# Fitting a Minibinder to a YcxB-like Protein

An exposed β-strand edge flanked by aromatic side chains poses a double chemical problem. Its backbone needs hydrogen-bond partners in exact register, while the rings beside it need a complementary surface to replace the water around them. Here the site belonged to a YcxB-like protein domain-containing protein from Xanthomonas, and the binder was an 87-residue minibinder.

Target sequence: MAAPGYAAPPFLEIALEKPLTVTLEAAFAGLTFLPWFAWAHNSLNPMLILHADHVEYRVLRTRTRPYREIASVDYRKAWGTENVVLAFQGAKTTFIANTGLRRRTREAIAFLQQQGCPLSARAQALMLPRSP

Starting binder: DEDGAPIFSDGGNVLIVYGPPPKTPEEFLRDFNKLARFLFELYAGDKAKRRRVRRIVKEFRREFRRNPENREAYFRYMAELASLLSQ

A model of the two together, with the target as the first chain:
Amino acid sequence: MAAPGYAAPPFLEIALEKPLTVTLEAAFAGLTFLPWFAWAHNSLNPMLILHADHVEYRVLRTRTRPYREIASVDYRKAWGTENVVLAFQGAKTTFIANTGLRRRTREAIAFLQQQGCPLSARAQALMLPRSP
Amino acid sequence: DEDGAPIFSDGGNVLIVYGPPPKTPEEFLRDFNKLARFLFELYAGDKAKRRRVRRIVKEFRREFRRNPENREAYFRYMAELASLLSQ
Repeated sequence: MAAPGYAAPPFLEIALEKPLTVTLEAAFAGLTFLPWFAWAHNSLNPMLILHADHVEYRVLRTRTRPYREIASVDYRKAWGTENVVLAFQGAKTTFIANTGLRRRTREAIAFLQQQGCPLSARAQALMLPRSP
Repeated sequence: DEDGAPIFSDGGNVLIVYGPPPKTPEEFLRDFNKLARFLFELYAGDKAKRRRVRRIVKEFRREFRRNPENREAYFRYMAELASLLSQ
């Protein structure tokens, strides 16, 4: 079946071509120069969808960015939250996605890592196999 | 835990503290000024929004001078500025 010049992709590569819709409890806008600070609006319908070549996300308005524009993928655990934090090249606003569950956070960060997005030290530590 | 709940809500805007906030009024003033400067630059060419930033800064400076220990008011002024992030 696999003729010369054709490599059957592993099921993992095929799975990574499908969008990953990340279940969120909430999303916030943050600022790189005020790491303690996050803002939301109570009418928001937060969204994070990881596509094959771009991220689609919403705090207030739906936005898209190719993965190369993601400057950092960070992990923050705060009281009652499990967060993915996306910082973007040349921007001082950040996207903070509270997934509510460590497994959701790990899944999202793994997807972003596989797309070549740079991980912070905290995100790297979360991805370790024996992370508690 | 005191930092994990909403600090301010005006019927739409919510400010959440993620991590250790400024401990002194002077540290808060520094962070407040960073946000104000960012918004003022962001809204170059928008006179109405720049006027709102100036008004909030003036009110904050008055409160800082009169009552530097009123942290709840300081977070309210931060949330007022942050509401300008909704575009």

All structures were computed, and whether a swap helped, hurt or preserved binding was likewise decided by calculation, not measurement.

Below, binder residues are identified by position, and labels such as W36 always denote target residues. At the start, the binder's second strand paired with the target backbone from W36 to N42, while its first and third helices covered neighboring side chains. Each variant was compared with the baseline, the best design so far, and its swaps were carried forward only if it was predicted to bind better. Swaps came in threes, so individual contributions could only be inferred.

## The paired strand and the helices beside it

The first variant combined V to E at position 14, D to M at 31 and F to D at 38. The predicted verdict was greatly reduced binding. No reliable pose emerged, so only the old contacts offered clues. The aspartate at 31 had hydrogen-bonded to target W36, and the phenylalanine at 38 had nestled among L31, F33, K92 and T93. Putting a small, charged group in that largely nonpolar patch was plausibly costly.

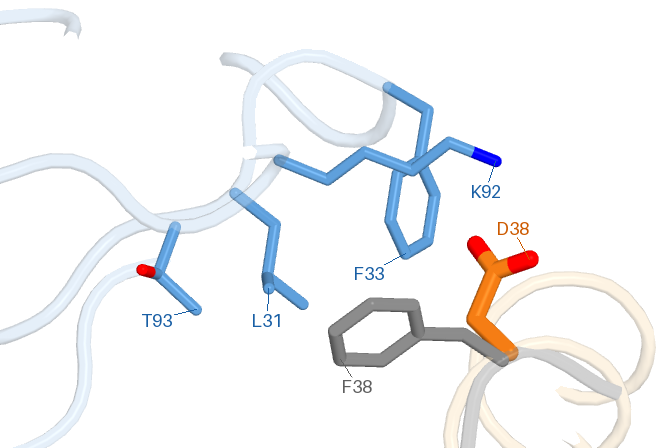
F to D at position 38 near target L31, F33, K92 and T93, with the variant laid onto the earlier pose, the old side chain gray, the new one orange and target residues blue. These views use one predicted model apiece and draw its polar contacts as dashes; the text counts only contacts that most of the models share.

Swapping G to M at position 19, K to N at 34 and L to M at 35 made predicted binding much weaker. Position 34 still met target F33, and the methionines made fuller contact, with W36 from position 19 and with L31, L34 and F37 from 35. These contacts did not explain the decline.

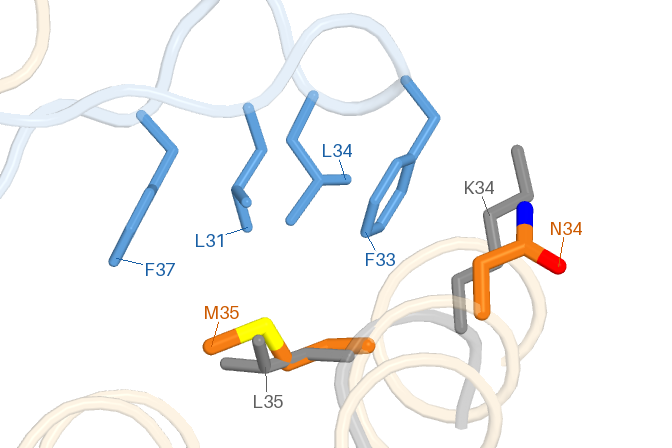
L to M at position 35 and K to N at 34, with target L31, F33, L34 and F37.

Modeled next were D to E at position 1, L to H at 15 and V to N at 17, which appeared to impair binding. Position 1 only grazed the target, while 15 and 17 still lay against F37 and W36, respectively. The likely problem was chemical: polar groups give up water when pressed against aromatic rings, often for little return.

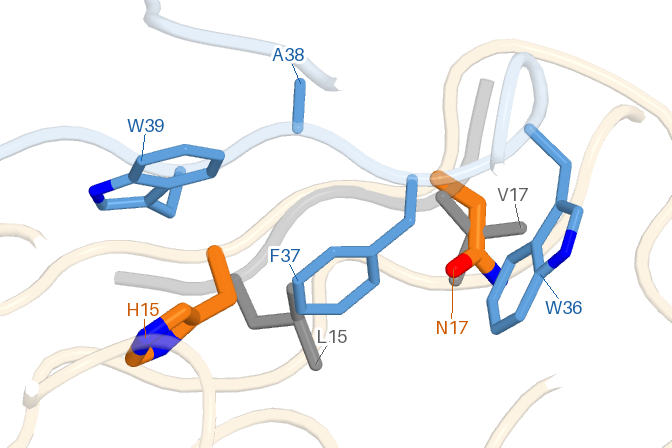
L to H at position 15 and V to N at 17, with target W36, F37, A38 and W39.

For V to I at position 14, Y to F at 18 and L to R at 42, the computed binding outlook was positive. Isoleucine kept the backbone hydrogen bond to target A40 and reached N42. Without its hydroxyl, the ring at 18 traded F28 and T81 for W36, N83 and I96, suggesting a better seat among nonpolar groups. The arginine lay near the like-charged R63, an unlikely source of benefit. This variant became the baseline.

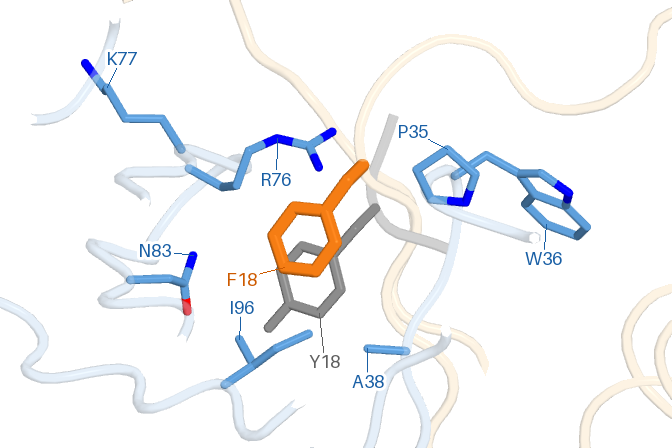
Y to F at position 18, with target W36, A38, R76, N83 and I96.

The variant with G to R at position 4, M to F at 78 and S to Q at 83 was predicted to bind about as effectively as the baseline. Arginine, like glycine, merely brushed target W79, and glutamine gave up the contact with W39. Phenylalanine covered W36 and F37 as methionine had, suggesting that either large nonpolar residue could serve there. The baseline stayed.

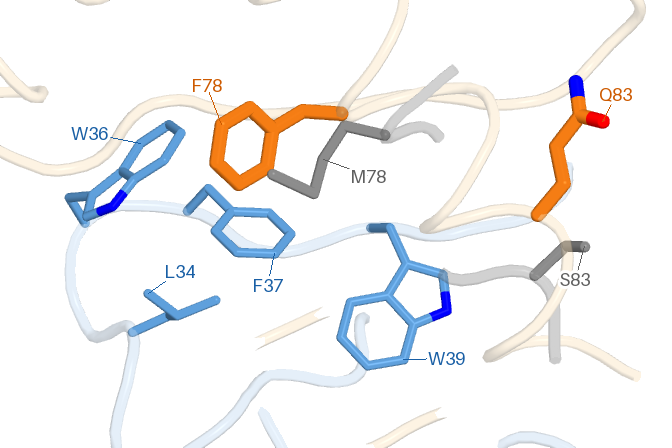
M to F at position 78 and S to Q at 83, with target L34, W36, F37 and W39.

With I to V at position 14, P to A at 22 and F to E at 38, the binder was expected to hold the target far less tightly. The shorter residues at 14 and 22 drew back from target N42 and W36. Glutamate formed a salt bridge with K92 but left L31 and T93. An exposed ion pair was probably poor payment for the lost nonpolar cover.

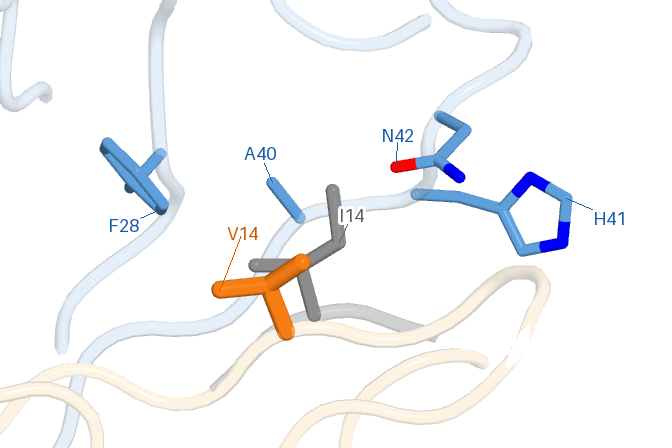
I to V at position 14, with target F28, A40, H41 and N42.

The computed verdict on N to D at position 13, I to E at 14 and R to Y at 42 was reduced binding. Aspartate preserved the hydrogen bond to target W39, and tyrosine removed the like-charge pairing with R63. Glutamate, however, lost the contact with N42. It also favors strands less than isoleucine does, which may have outweighed any electrostatic relief.

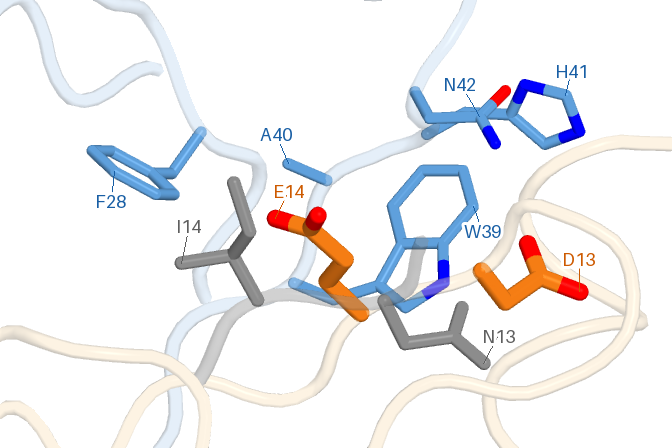
I to E at position 14 and N to D at 13, with target F28, W39, A40, H41 and N42.

## The amino terminus and the aromatic surface

Swapping E to Y at position 2, P to V at 6 and L to V at 15 made predicted binding stronger. The contacts offered no explanation: positions 2 and 6 remained clear of the target, and 15 still rested on F37. Valine suits β-strands better than proline or leucine, so the binder's own sheet may have become steadier. These swaps entered the baseline.

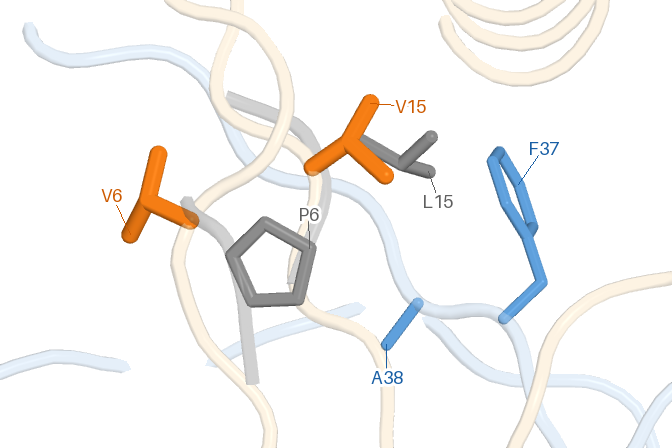
L to V at position 15 and P to V at 6, with target F37 and A38.

When D to E at position 3, L to A at 35 and A to R at 79 were modeled, they appeared to impair binding severely. Glutamate added contact with target A78 and a hydrogen bond involving the backbone to W79. Alanine at 35, though, no longer reached L31, and arginine at 79 only skimmed F37. A cavity and a bulky charge at the edge of the nonpolar interface were both plausible causes.

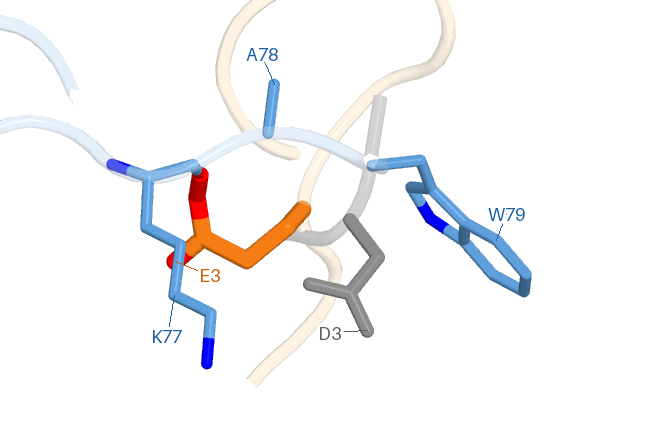
D to E at position 3, with target K77, A78 and W79.

The predicted outlook for V to W at position 17, F to S at 38 and S to F at 83 was strongly negative. The new rings met the same target residues as their predecessors, W36 and W39, and may have crowded them. Serine retained F33 but abandoned L31 and K92. A new salt bridge from binder position 41 to K92 evidently did not compensate.

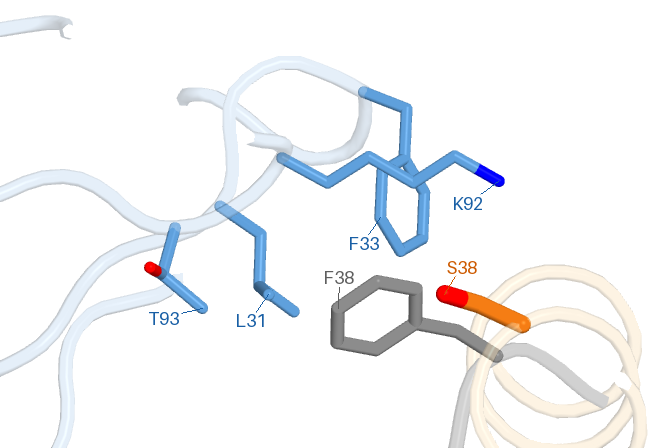
F to S at position 38, with target L31, F33, K92 and T93.

Relative to the baseline, N to S at position 13, F to K at 18 and S to A at 83 gave a much weaker predicted binder. Serine still hydrogen-bonded to target W39, while alanine loosened its contact there. Lysine kept the backbone pairing with W36, but its side chain settled only against A38, leaving the pocket lined by R76, A78, N83 and I96. Losing the ring and bringing a positive charge toward R76 probably both hurt.

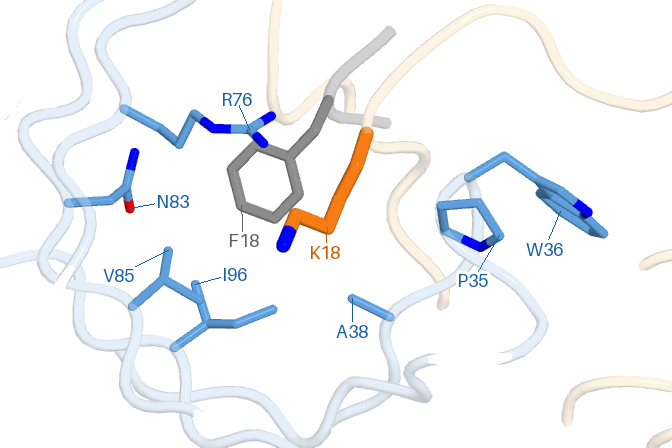
F to K at position 18, with target W36, A38, R76, N83 and I96.

## Side chains along the strand and its adjoining loop

A variant carrying I to L at position 14, I to V at 16 and S to Q at 83 was computed to bind less tightly than the baseline. Both strand positions kept their backbone hydrogen bonds. Leucine leaned toward target A40 instead of N42, valine kept F28 but lost side-chain contact with A38 and T81, and glutamine withdrew from W39. Several small losses may have added up.

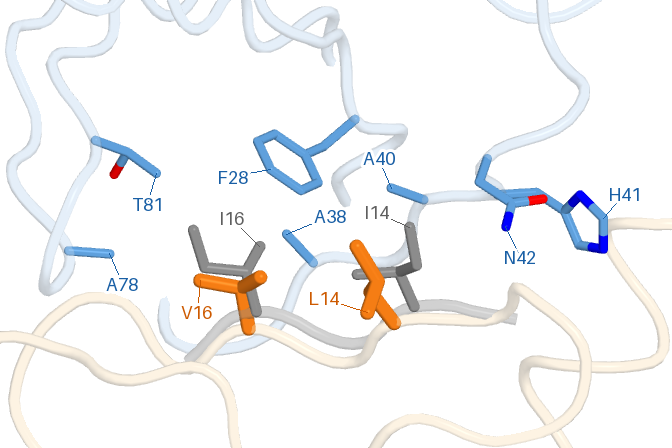
I to V at position 16 and I to L at 14, with target F28, A38, A40, N42 and T81.

For I to L at position 14, F to D at 28 and F to Q at 38, the predicted verdict was greatly reduced binding. Leucine again missed target N42, and aspartate at 28 gave up the contact with W36. Glutamine hydrogen-bonded to K92 but left L31. Removing two rings from the first helix probably weakened the interface and perhaps the binder's core as well.

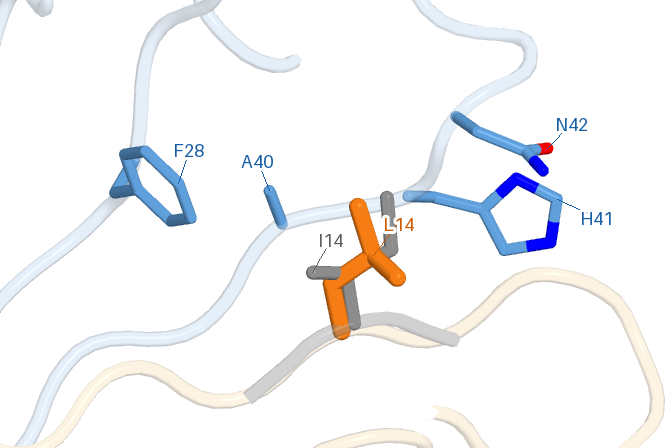
I to L at position 14, with target F28, A40, H41 and N42.

Swapping I to V at position 16, G to N at 19 and L to I at 84 made modeled binding stronger. Valine again lost side-chain contact with target A38 and T81, and position 84 stayed off the interface. Position 19, however, gained a hydrogen bond involving the backbone to R76. Nearby, the aspartate at 3 formed a salt bridge with R76, and the tyrosine at 2 settled against A78 and W79.

This variant became the baseline. Because valine at 16 had now accompanied both a predicted loss and a predicted gain, the new contacts around R76 and W79 seemed the likelier source of improvement.

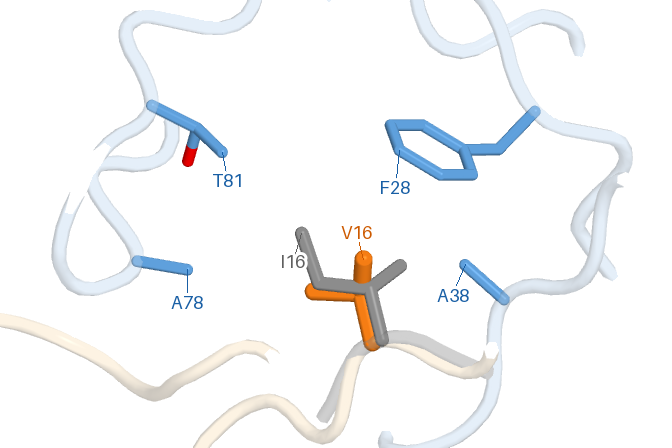
I to V at position 16, with target F28, A38, A78 and T81.

The next model contained A to F at position 5, F to V at 18 and P to V at 22, and binding appeared severely impaired. The new ring at 5 reached target W79, but position 22 lost W36. Valine at 18 touched only W36 and no longer paired with its backbone. The bonds from positions 3 and 19 to R76 also vanished, suggesting that the ring at 18 had helped organize this corner.

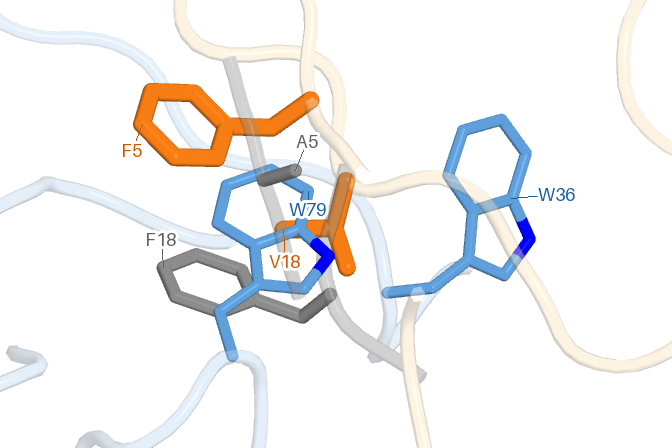
F to V at position 18 and A to F at 5, with target W36 and W79 and the old binder laid onto the new pose.

## The helical faces and the rim of the site

For K to P at position 34, F to I at 75 and M to V at 78, the computed outlook was strongly negative. Proline kept target F33 but lost L34, and it could have distorted the first helix. Neither 75 nor 78 reached W36 any longer. Since phenylalanine had been tolerated at 78, nonpolar character alone seemed insufficient: the side chain also needed reach.

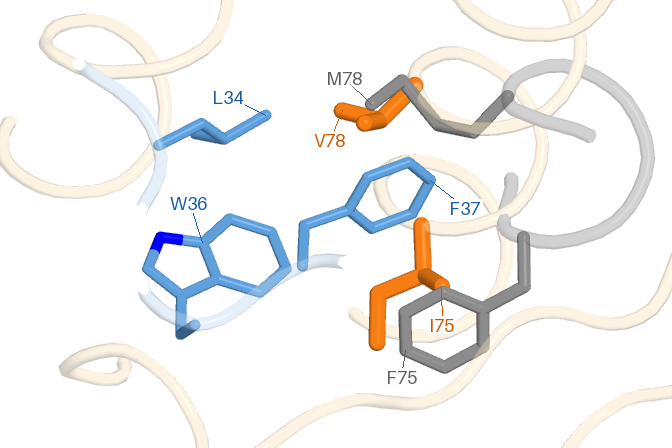
M to V at position 78 and F to I at 75, with target L34, W36 and F37.

The variant with A to Q at position 5, F to M at 18 and N to W at 19 was predicted to be a far weaker binder than the baseline. Glutamine found target T81, and tryptophan lay against P35, W36 and R76, but the hydrogen bond from 19 to R76 was gone. Methionine touched A38 and I96 without reproducing the ring's contacts with W36, R76 and A78. A flexible chain was apparently a poor substitute for a flat ring.

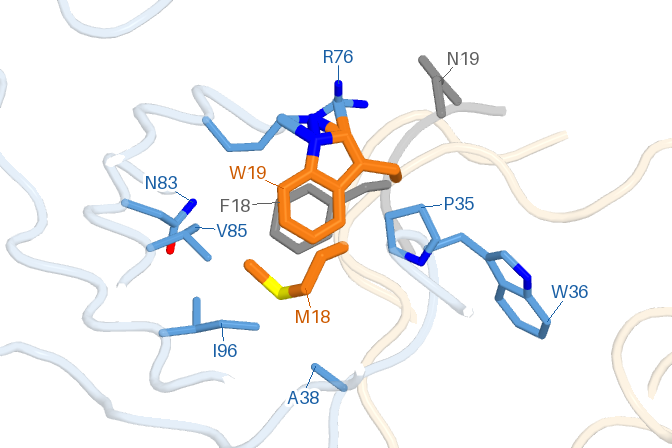
F to M at position 18 and N to W at 19, with target P35, W36, A38, R76 and I96.

With D to E at position 3, D to Y at 31 and F to Y at 38, the binder was expected to bind far less tightly than the baseline. Tyrosine at 38 preserved the contacts with target L31, F33 and K92. However, position 3 lost its salt bridge to R76 and backbone bond to K77, position 31 lost its hydrogen bond to W36, and the whole pose shifted. The two aspartates may have helped fix the binder's orientation.

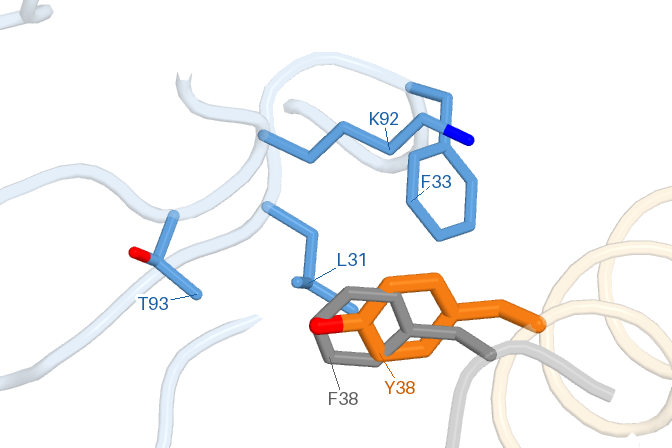
F to Y at position 38, with target L31, F33, K92 and T93.

The predicted verdict on Y to H at position 2, A to R at 5 and A to S at 82 was greatly reduced binding. Histidine lost the tyrosine's contacts with target K77, A78 and W79, and position 3 lost its backbone bond to K77, although arginine reached W79. Serine stayed against F37 and W39. A loosened amino terminus and a hydroxyl set between aromatic rings could each have contributed.

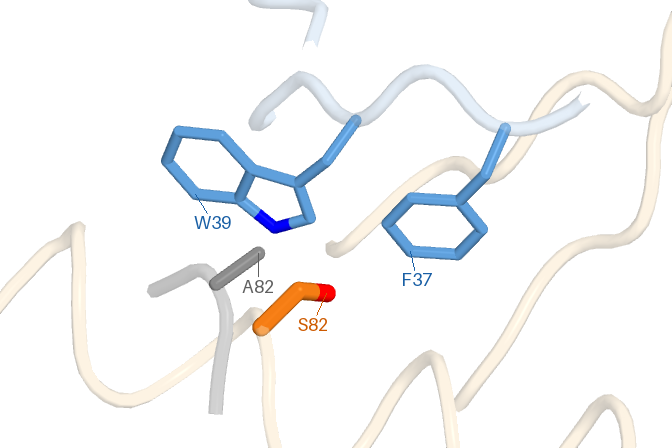
A to S at position 82, with target F37 and W39.

## What the target wanted

The best design overall carried Y at position 2, V at 6, 15 and 16, I at 14 and 84, F at 18, N at 19 and R at 42. It was predicted to bind far better than the starting design, with a confidently modeled interface.

Final binder: DYDGAVIFSDGGNIVVVFNPPPKTPEEFLRDFNKLARFLFERYAGDKAKRRRVRRIVKEFRREFRRNPENREAYFRYMAELASILSQ

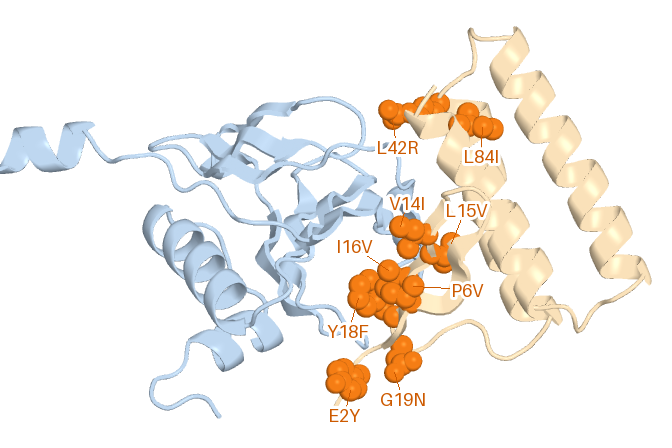
The final complex, with the target pale blue, the binder pale orange and side chains that differ from the start shown as orange spheres.

The predictions favored a binder strand paired with the target backbone through positions 12, 14, 16 and 18. Along it, they favored β-branched, nonpolar residues at 14 through 17 and phenylalanine at 18, in the pocket formed by target W36, R76, A78 and I96.

From the helices, they favored phenylalanine at 38 against target L31, F33 and K92, and large nonpolar side chains at 28, 75 and 78 around W36. Leucine at 35 and alanine at 82 were retained as well. At the rim, the preferred arrangement had tyrosine at 2 beside W79, aspartate at 3 and asparagine at 19 engaging R76, and aspartate at 31 hydrogen-bonded to W36.

The predictions disfavored variants that put polar groups against the aromatic surface, shortened the side chains covering W36, or replaced the phenylalanine at 18 or 38. New salt bridges to K92 did not rescue those designs, and extra contacts alone were no guarantee of stronger predicted binding.